The binder covers a broad patch on a GNAT-family acetyltransferase from Lysobacter ruishenii, taking in greasy helical faces, an exposed β-strand and several polar loops. It is an 84-residue minibinder with three helices and a short strand. Every structure and binding effect described here is a computational prediction, with no measurement behind it.

Target sequence: MVDACRPPATQRPGAGVDVTLRRATAADADAISGLVRGLLHHIVADPDAPAVVAFVEALGPAATRDRIGLPRFSYVVAVRGSDLLGVAALRDRSHLYHWFVRESAHQQGIGRLLWQWIQAEADGPRITVNATLSAVPVYRRLGFEATAEVQSVDGLQFLPMAFDPDVVG

Starting binder: QSISSWSSYEIATAASILLAFLNSLKISSERKKKLSERLESIIEKNMDEDDFNHFEIDEDYSEELEEAILEELEKFADKLEEAQ

This is the structural model for those sequences.
Amino acid sequence: MVDACRPPATQRPGAGVDVTLRRATAADADAISGLVRGLLHHIVADPDAPAVVAFVEALGPAATRDRIGLPRFSYVVAVRGSDLLGVAALRDRSHLYHWFVRESAHQQGIGRLLWQWIQAEADGPRITVNATLSAVPVYRRLGFEATAEVQSVDGLQFLPMAFDPDVVG
Amino acid sequence: QSISSWSSYEIATAASILLAFLNSLKISSERKKKLSERLESIIEKNMDEDDFNHFEIDEDYSEELEEAILEELEKFADKLEEAQ
């Protein structure tokens, strides 16, 4: 991938320009939470319902701040100026926990930058994910391979997958 | 509410988050299985193969709260289906 510094005729001339990848800090928790939680806010009918409180707390700024501070979580953000473009997180430096690029930043290489960071941060032979069945094609395109058959737990199906950074390169 | 103006990516992302919540529940039921299929269908219809979305939720809930969560997830799924 390093050789790609050559073509000035890439599809998006602004891709990666002024984008910074850096570890998240507690100060990023509100922005990260807002990026993910903001969509659910618009479909909530009763914000005080216990189930809605549980959703908001699981994705809220406090929970996000706590995860950023836990040694088992590694969070990175992609920013342009003050604008948060995306977030990625590993659990135990081996399991993909979050990976999200805001829609306005698509087709600008942000997801690929976050993916490169994920690969560099991982500690071990593989990066794992429990893929929802609808997401399996996306992970296969990234070089993930199934590590077991489809699991069926409580009526839910997912495919355990792994990516070996030493093989794909 | 203006979720009728959401892009396909926003609909798919919301459904992915709801599916992460559903996957965190330990209750076992036909309702849960049917809801999972609905959310996967929403994602499949709205997700572009170039989109990057992954969410996990690692929380424990009481059985009573899990039932309330399942009920609320069904309501959210209804709204997403109406928006697509």

Each round mutates the baseline, the best binder so far, which at first is the starting design.

## Round 1: Positions 50 and 54

With Asp50Ile and His54Ala, is the binder predicted to become less sticky toward the target?

Result: Yes, less sticky, so the baseline stays. Binder position 50 trades a salt bridge with target Arg141 for contact with Val138. On the binder's strand, Ala54 keeps the backbone pairing with target Trp99 but loses histidine's hydrogen bonds to Tyr139 and the Leu96 backbone. Either loss could be responsible.

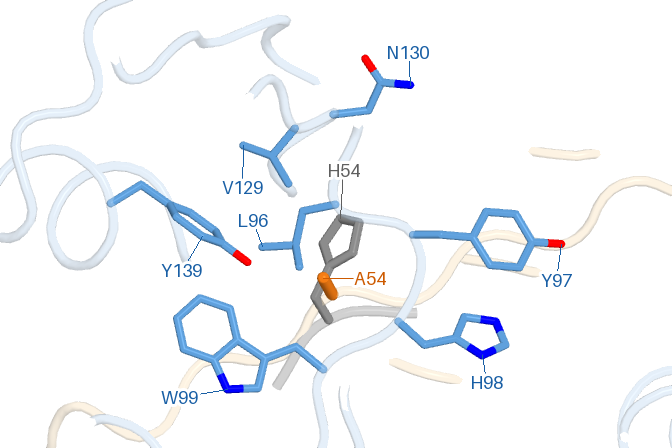
His54Ala near target Leu96, Trp99 and Tyr139, with the old side chain gray, the new one orange and target residues blue. Throughout, dashed lines are the polar contacts of just the one model drawn; only those that persist from model to model count as bonds in the text.

## Round 2: Positions 21 and 52

What would you anticipate from Phe21Ile with Phe52Tyr?

Result: A predicted improvement, and both mutations enter the baseline. In the binder's first helix, the smaller Ile21 still meets target Phe55. Loop residue Tyr52 keeps target Trp99 and exchanges Gly111 and Leu142 for Ala135 and Val138. Its more polar ring may sit better there, though neither mutation is tested alone.

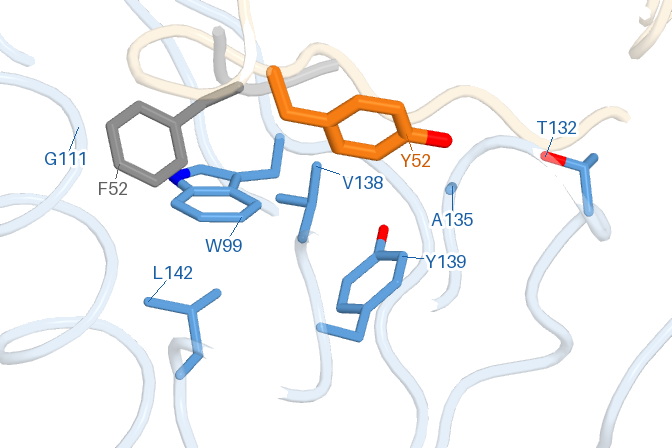
Phe52Tyr among target Trp99, Gly111, Ala135, Val138 and Leu142.

## Round 3: Positions 3 and 7

Should Ile3Met with Ser7Asn be avoided?

Result: Not necessarily; the pair is predicted to be neutral and is not kept. In the binder's opening loop, Met3 lets go of target His42 but holds Ile43, while Asn7 takes over serine's hydrogen bond to target Glu103. Similar chemistry seems to do a similar job.

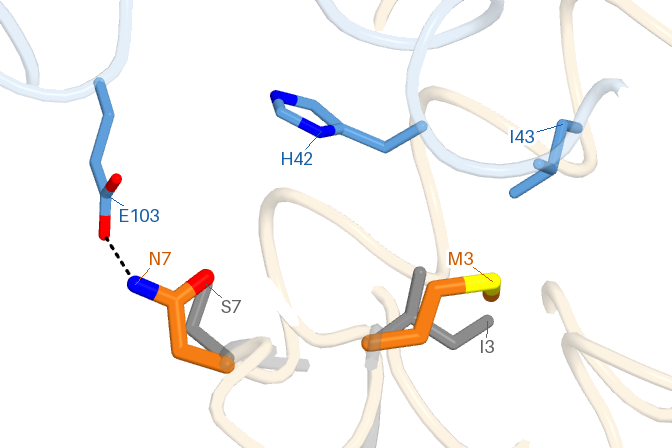
Ile3Met and Ser7Asn beside target His42, Ile43 and Glu103.

## Round 4: Positions 40 and 59

Do Glu40Phe and Glu59Arg reduce predicted affinity?

Result: Yes, it falls steeply, and the baseline stands. Glu40, in the binder's second helix, hydrogen-bonds to target Ser134 and the backbone of Leu133 and Ser134. A carboxylate suits such a cluster of donors; phenylalanine cannot replace those bonds and rests against target Gln157 instead. This is the likelier cause, although Arg59, which still touches target Ala58, may contribute: its neighbor, binder Asp58, loses a salt bridge to target Arg91.

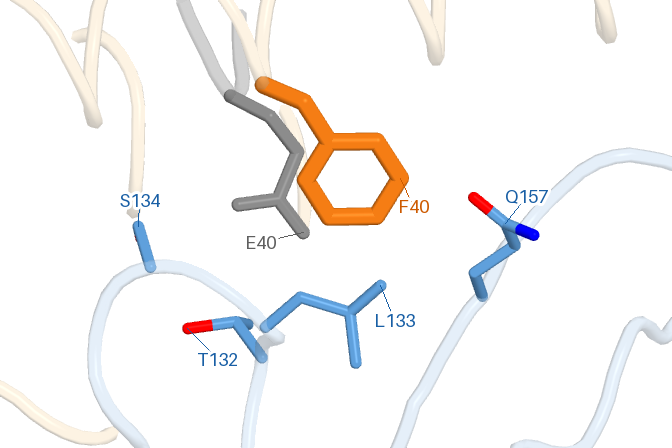
Glu40Phe with target Thr132, Leu133, Ser134 and Gln157.

## Round 5: Positions 19 and 25

Do Leu19Met and Leu25His make the binder less sticky in the model?

Result: No, about equally sticky, and neither is adopted. Met19, in the first helix, only grazes target Thr132, where leucine sits snugly. Binder position 25 gives up a faint touch on target Asp154. Both appear peripheral.

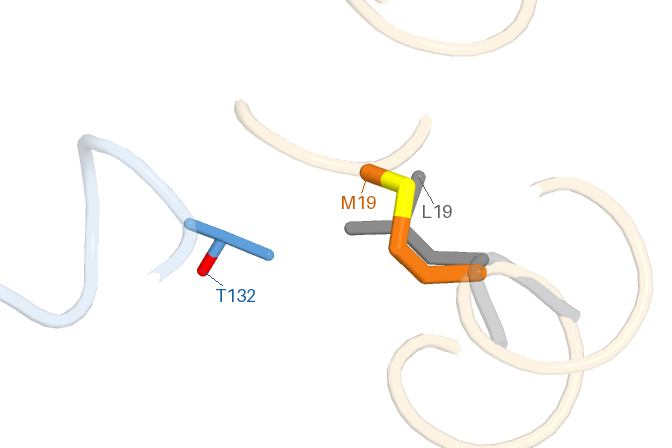
Leu19Met next to target Thr132.

## Round 6: Positions 36 and 76

If you tried Ser36His with Phe76Met, what would you expect?

Result: Better predicted binding, and both are carried forward. In the second helix, His36 lies against target Leu156, which serine scarcely reaches. In the third, Met76 keeps phenylalanine's partners, target Ile43, Val44 and Phe55, and binder Leu80 joins in on Ile43. Flexible methionine may fit this greasy patch more easily, but the gain belongs to the pair.

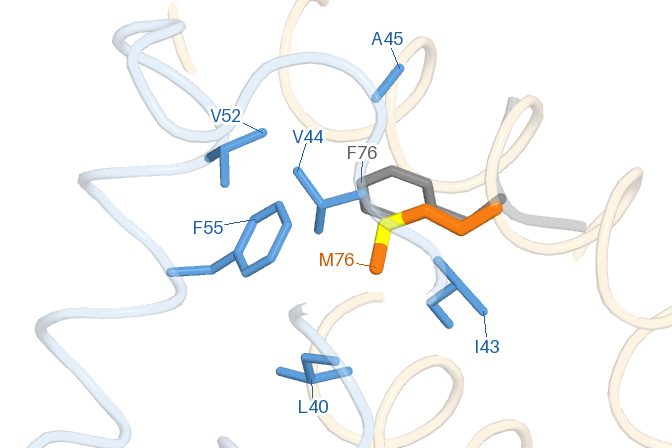
Phe76Met against target Ile43, Val44 and Phe55.

## Round 7: Positions 49 and 72

Is Glu49Ile with Glu72Asp a combination to avoid?

Result: Yes, predicted binding drops, leaving the baseline unchanged. Binder loop position 49 swaps its salt bridge to target Arg141 for nonpolar contact with Pro137, Val138 and Arg141, and binder Asp48 loses a hydrogen bond to target Gln107. The shorter Asp72 still reaches target Val52. Isoleucine may suit this polar loop poorly, but the two mutations cannot be separated.

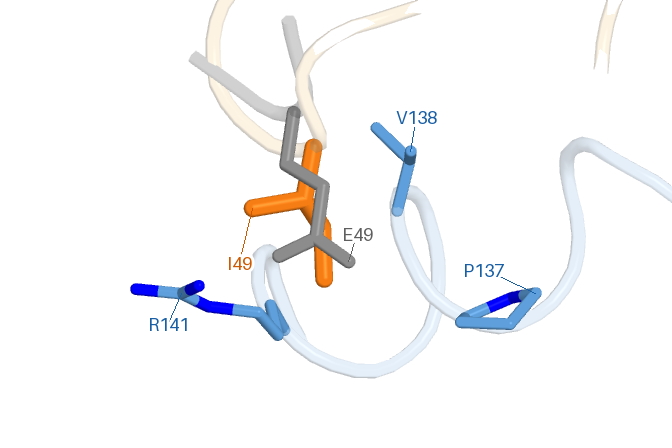
Glu49Ile near target Pro137, Val138 and Arg141.

## Round 8: Positions 22 and 50

Does Leu22Ile with Asp50Pro lower the computed affinity?

Result: No, it seems steady, and the baseline remains. Binder Ile22, like leucine, just brushes target Leu156. Pro50 forfeits the salt bridge to target Arg141, and the bond between binder Asp48 and target Gln107 also goes. Both therefore look dispensable, which shifts suspicion in round 1 toward His54Ala.

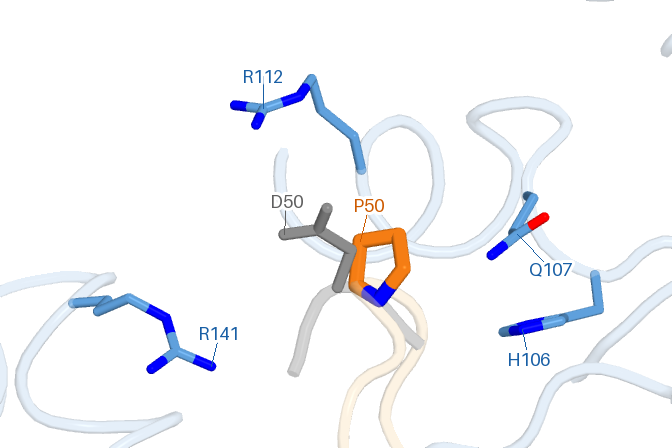
Asp50Pro with target His106, Gln107, Arg112 and Arg141.

## Round 9: Positions 14 and 56

With Ala14Arg and Glu56Pro, is the modelled binder less sticky?

Result: Yes, its predicted grip weakens, and both are discarded. On the binder's strand, Pro56 loses glutamate's links to target Arg91 and His95 and the backbone hydrogen bonds to Tyr97 and His98. Proline has no amide hydrogen, so it pairs poorly with another strand. Arg14 gains a bond to the backbone of target Leu39, but binder Trp6 and Glu10 come off that residue, so it may share the blame.

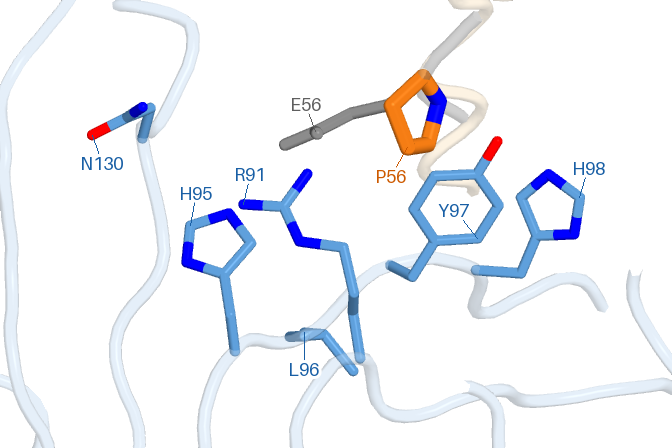
Glu56Pro beside target Arg91, His95, Tyr97 and His98.

## Round 10: Positions 49 and 76

What would you anticipate from Glu49Trp with Met76Tyr?

Result: A predicted decline, so the baseline holds. Binder Trp49 leaves target Arg141 for Ser134 and Val138. Tyr76 meets the same target residues as methionine, but binder Leu80 slips off target Ile43, and binder Tyr52 off target Trp99. Either bulky ring could be disturbing the fit.

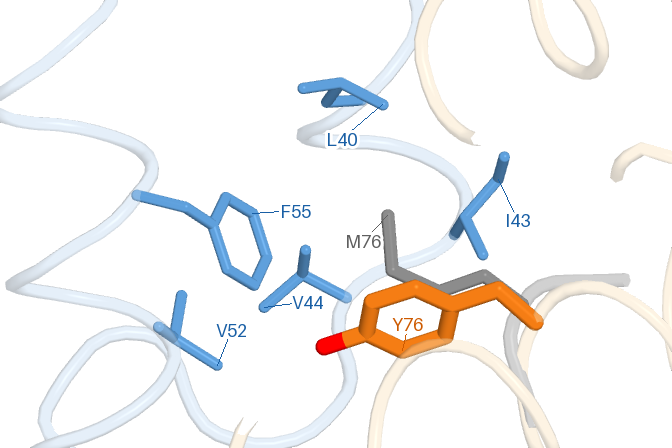
Met76Tyr facing target Ile43, Val44 and Phe55.

## Round 11: Positions 7 and 49

Should Ser7Arg with Glu49His be avoided?

Result: Not necessarily; the computed effect is neutral, and the baseline is retained. Binder Arg7 drops the hydrogen bond to target Glu103, and His49 exchanges the salt bridge with target Arg141 for contact with Val138. Losing that bridge thus seems insufficient to explain rounds 7 and 10, where hydrophobic replacements or the accompanying mutations may matter more.

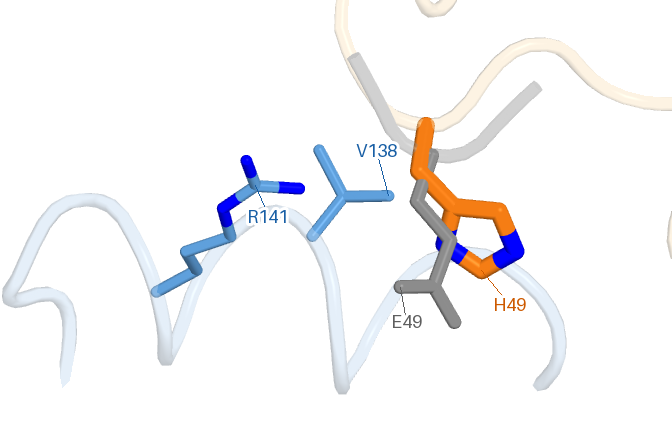
Glu49His near target Val138 and Arg141.

## Round 12: Positions 56 and 59

Do Glu56Leu and Glu59Ser reduce predicted affinity?

Result: No, it stays about level, and neither is kept. Binder Leu56 loses the side-chain links to target Arg91 and His95 but preserves backbone bonds to Tyr97 and His98. Ser59 releases target Ala58. Compared with proline, this suggests that the backbone matters more than the charge at position 56.

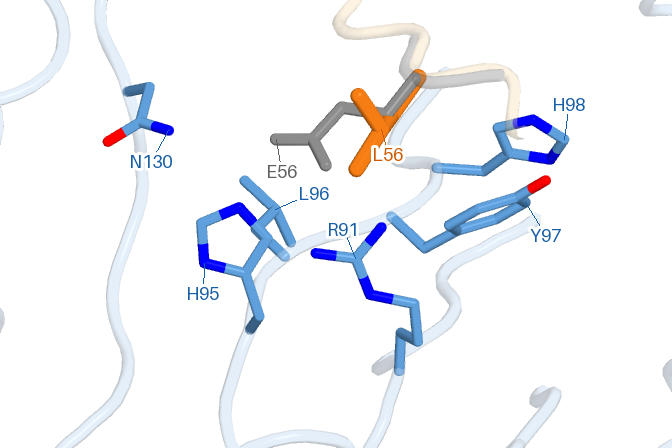
Glu56Leu alongside target Arg91, His95, Tyr97 and His98.

## Round 13: Positions 3 and 76

Do Ile3Val and Met76Phe leave the binder less sticky in the model?

Result: Yes, less sticky, and the baseline is unchanged. Binder Val3 loses target His42, as Met3 does without apparent cost in round 3. Restoring Phe76 keeps that position's partners but, as in round 10, binder Leu80 and Tyr52 part from target Ile43 and Trp99 respectively. The repetition hints that methionine fits better than a ring.

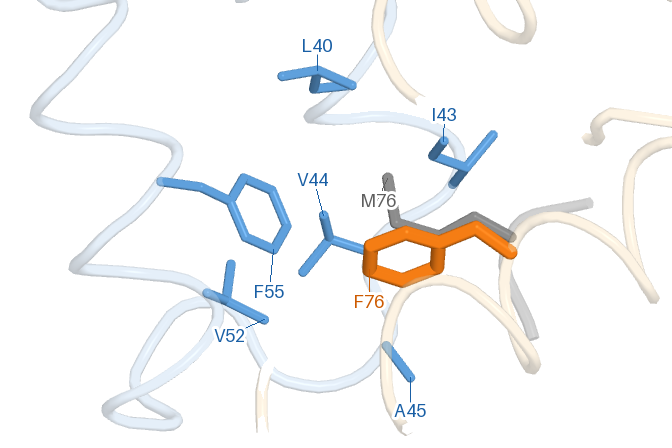
Met76Phe against target Ile43, Val44 and Phe55.

## Round 14: Positions 56 and 69

If you tried Glu56Arg with Ile69Met, what would you expect?

Result: Essentially no predicted change, so the baseline stays. Binder Arg56 puts a positive charge near target Arg91, yet its backbone bonds to Tyr97 and His98 survive, again suggesting that strand pairing is what counts. Met69, in the third helix, adds target Ala54 to its contacts with Ala51 and Phe55.

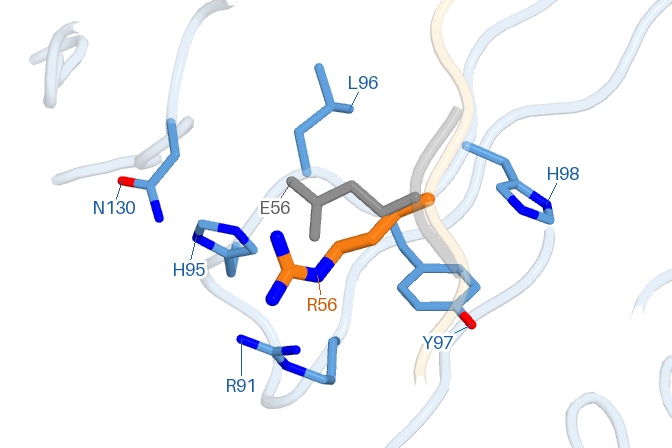
Glu56Arg near target Arg91, His95, Tyr97 and His98.

## Round 15: Positions 22 and 48

Is Leu22Arg with Asp48Asn a pair to avoid?

Result: Yes, predicted binding drops sharply, and both are rejected. Binder Arg22 only skims target Asp154 and Leu156, and Asn48 loses the hydrogen bond to target Gln107. The contacts do not explain so large a fall, since that bond also disappears in neutral round 8. A charge at position 22 might unsettle the binder's own packing.

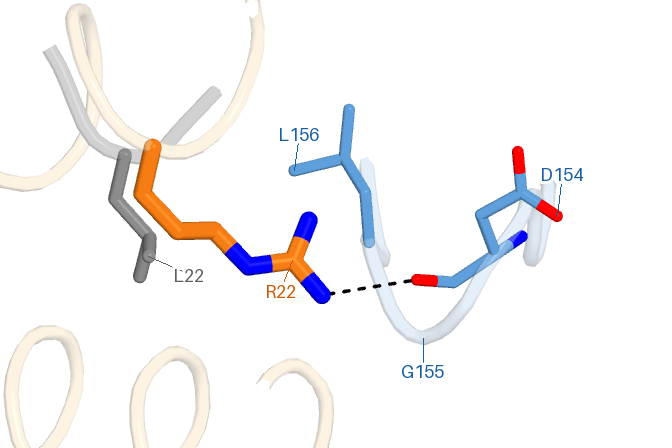
Leu22Arg by target Asp154, Gly155 and Leu156.

## What the predictions favor

The best design comes from round 6 and carries Phe21Ile, Ser36His, Phe52Tyr and Phe76Met. It is predicted to bind far better than the start, with a confidently modelled interface.

Final binder: QSISSWSSYEIATAASILLAILNSLKISSERKKKLHERLESIIEKNMDEDDYNHFEIDEDYSEELEEAILEELEKMADKLEEAQ

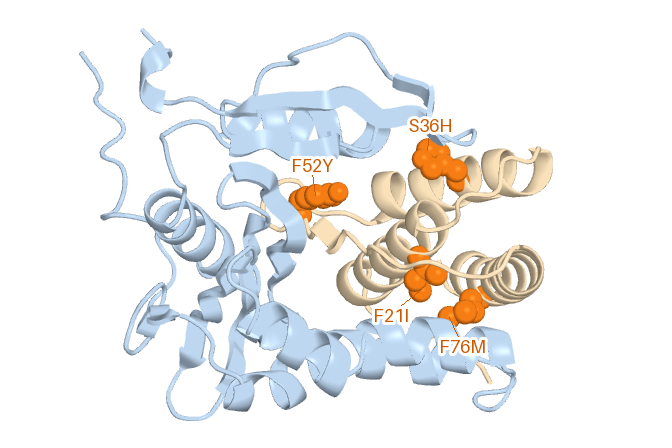
The whole final complex, with the target pale blue, the binder pale orange and side chains that differ from the start as orange spheres.

The predictions favor a binder strand paired with target Tyr97 to Trp99, with histidine at binder position 54 and a backbone amide free to bond at 56. Binder Glu40 supplies hydrogen-bond acceptors for target Leu133 and Ser134. Binder Ile21 and flexible Met76 cover the greasy surface around target Phe55 and Ile43, while Tyr52 lies against target Trp99 and Val138, and His36 against target Leu156.

Individual salt bridges from binder positions 49, 50 and 56 appear optional. Because mutations come in pairs, the cautions are inferences: the predictions disfavor removing the polar side chains at 40 and 54, proline at 56, aromatic rings at 76, large hydrophobic residues at 49, and Arg22 combined with Asn48.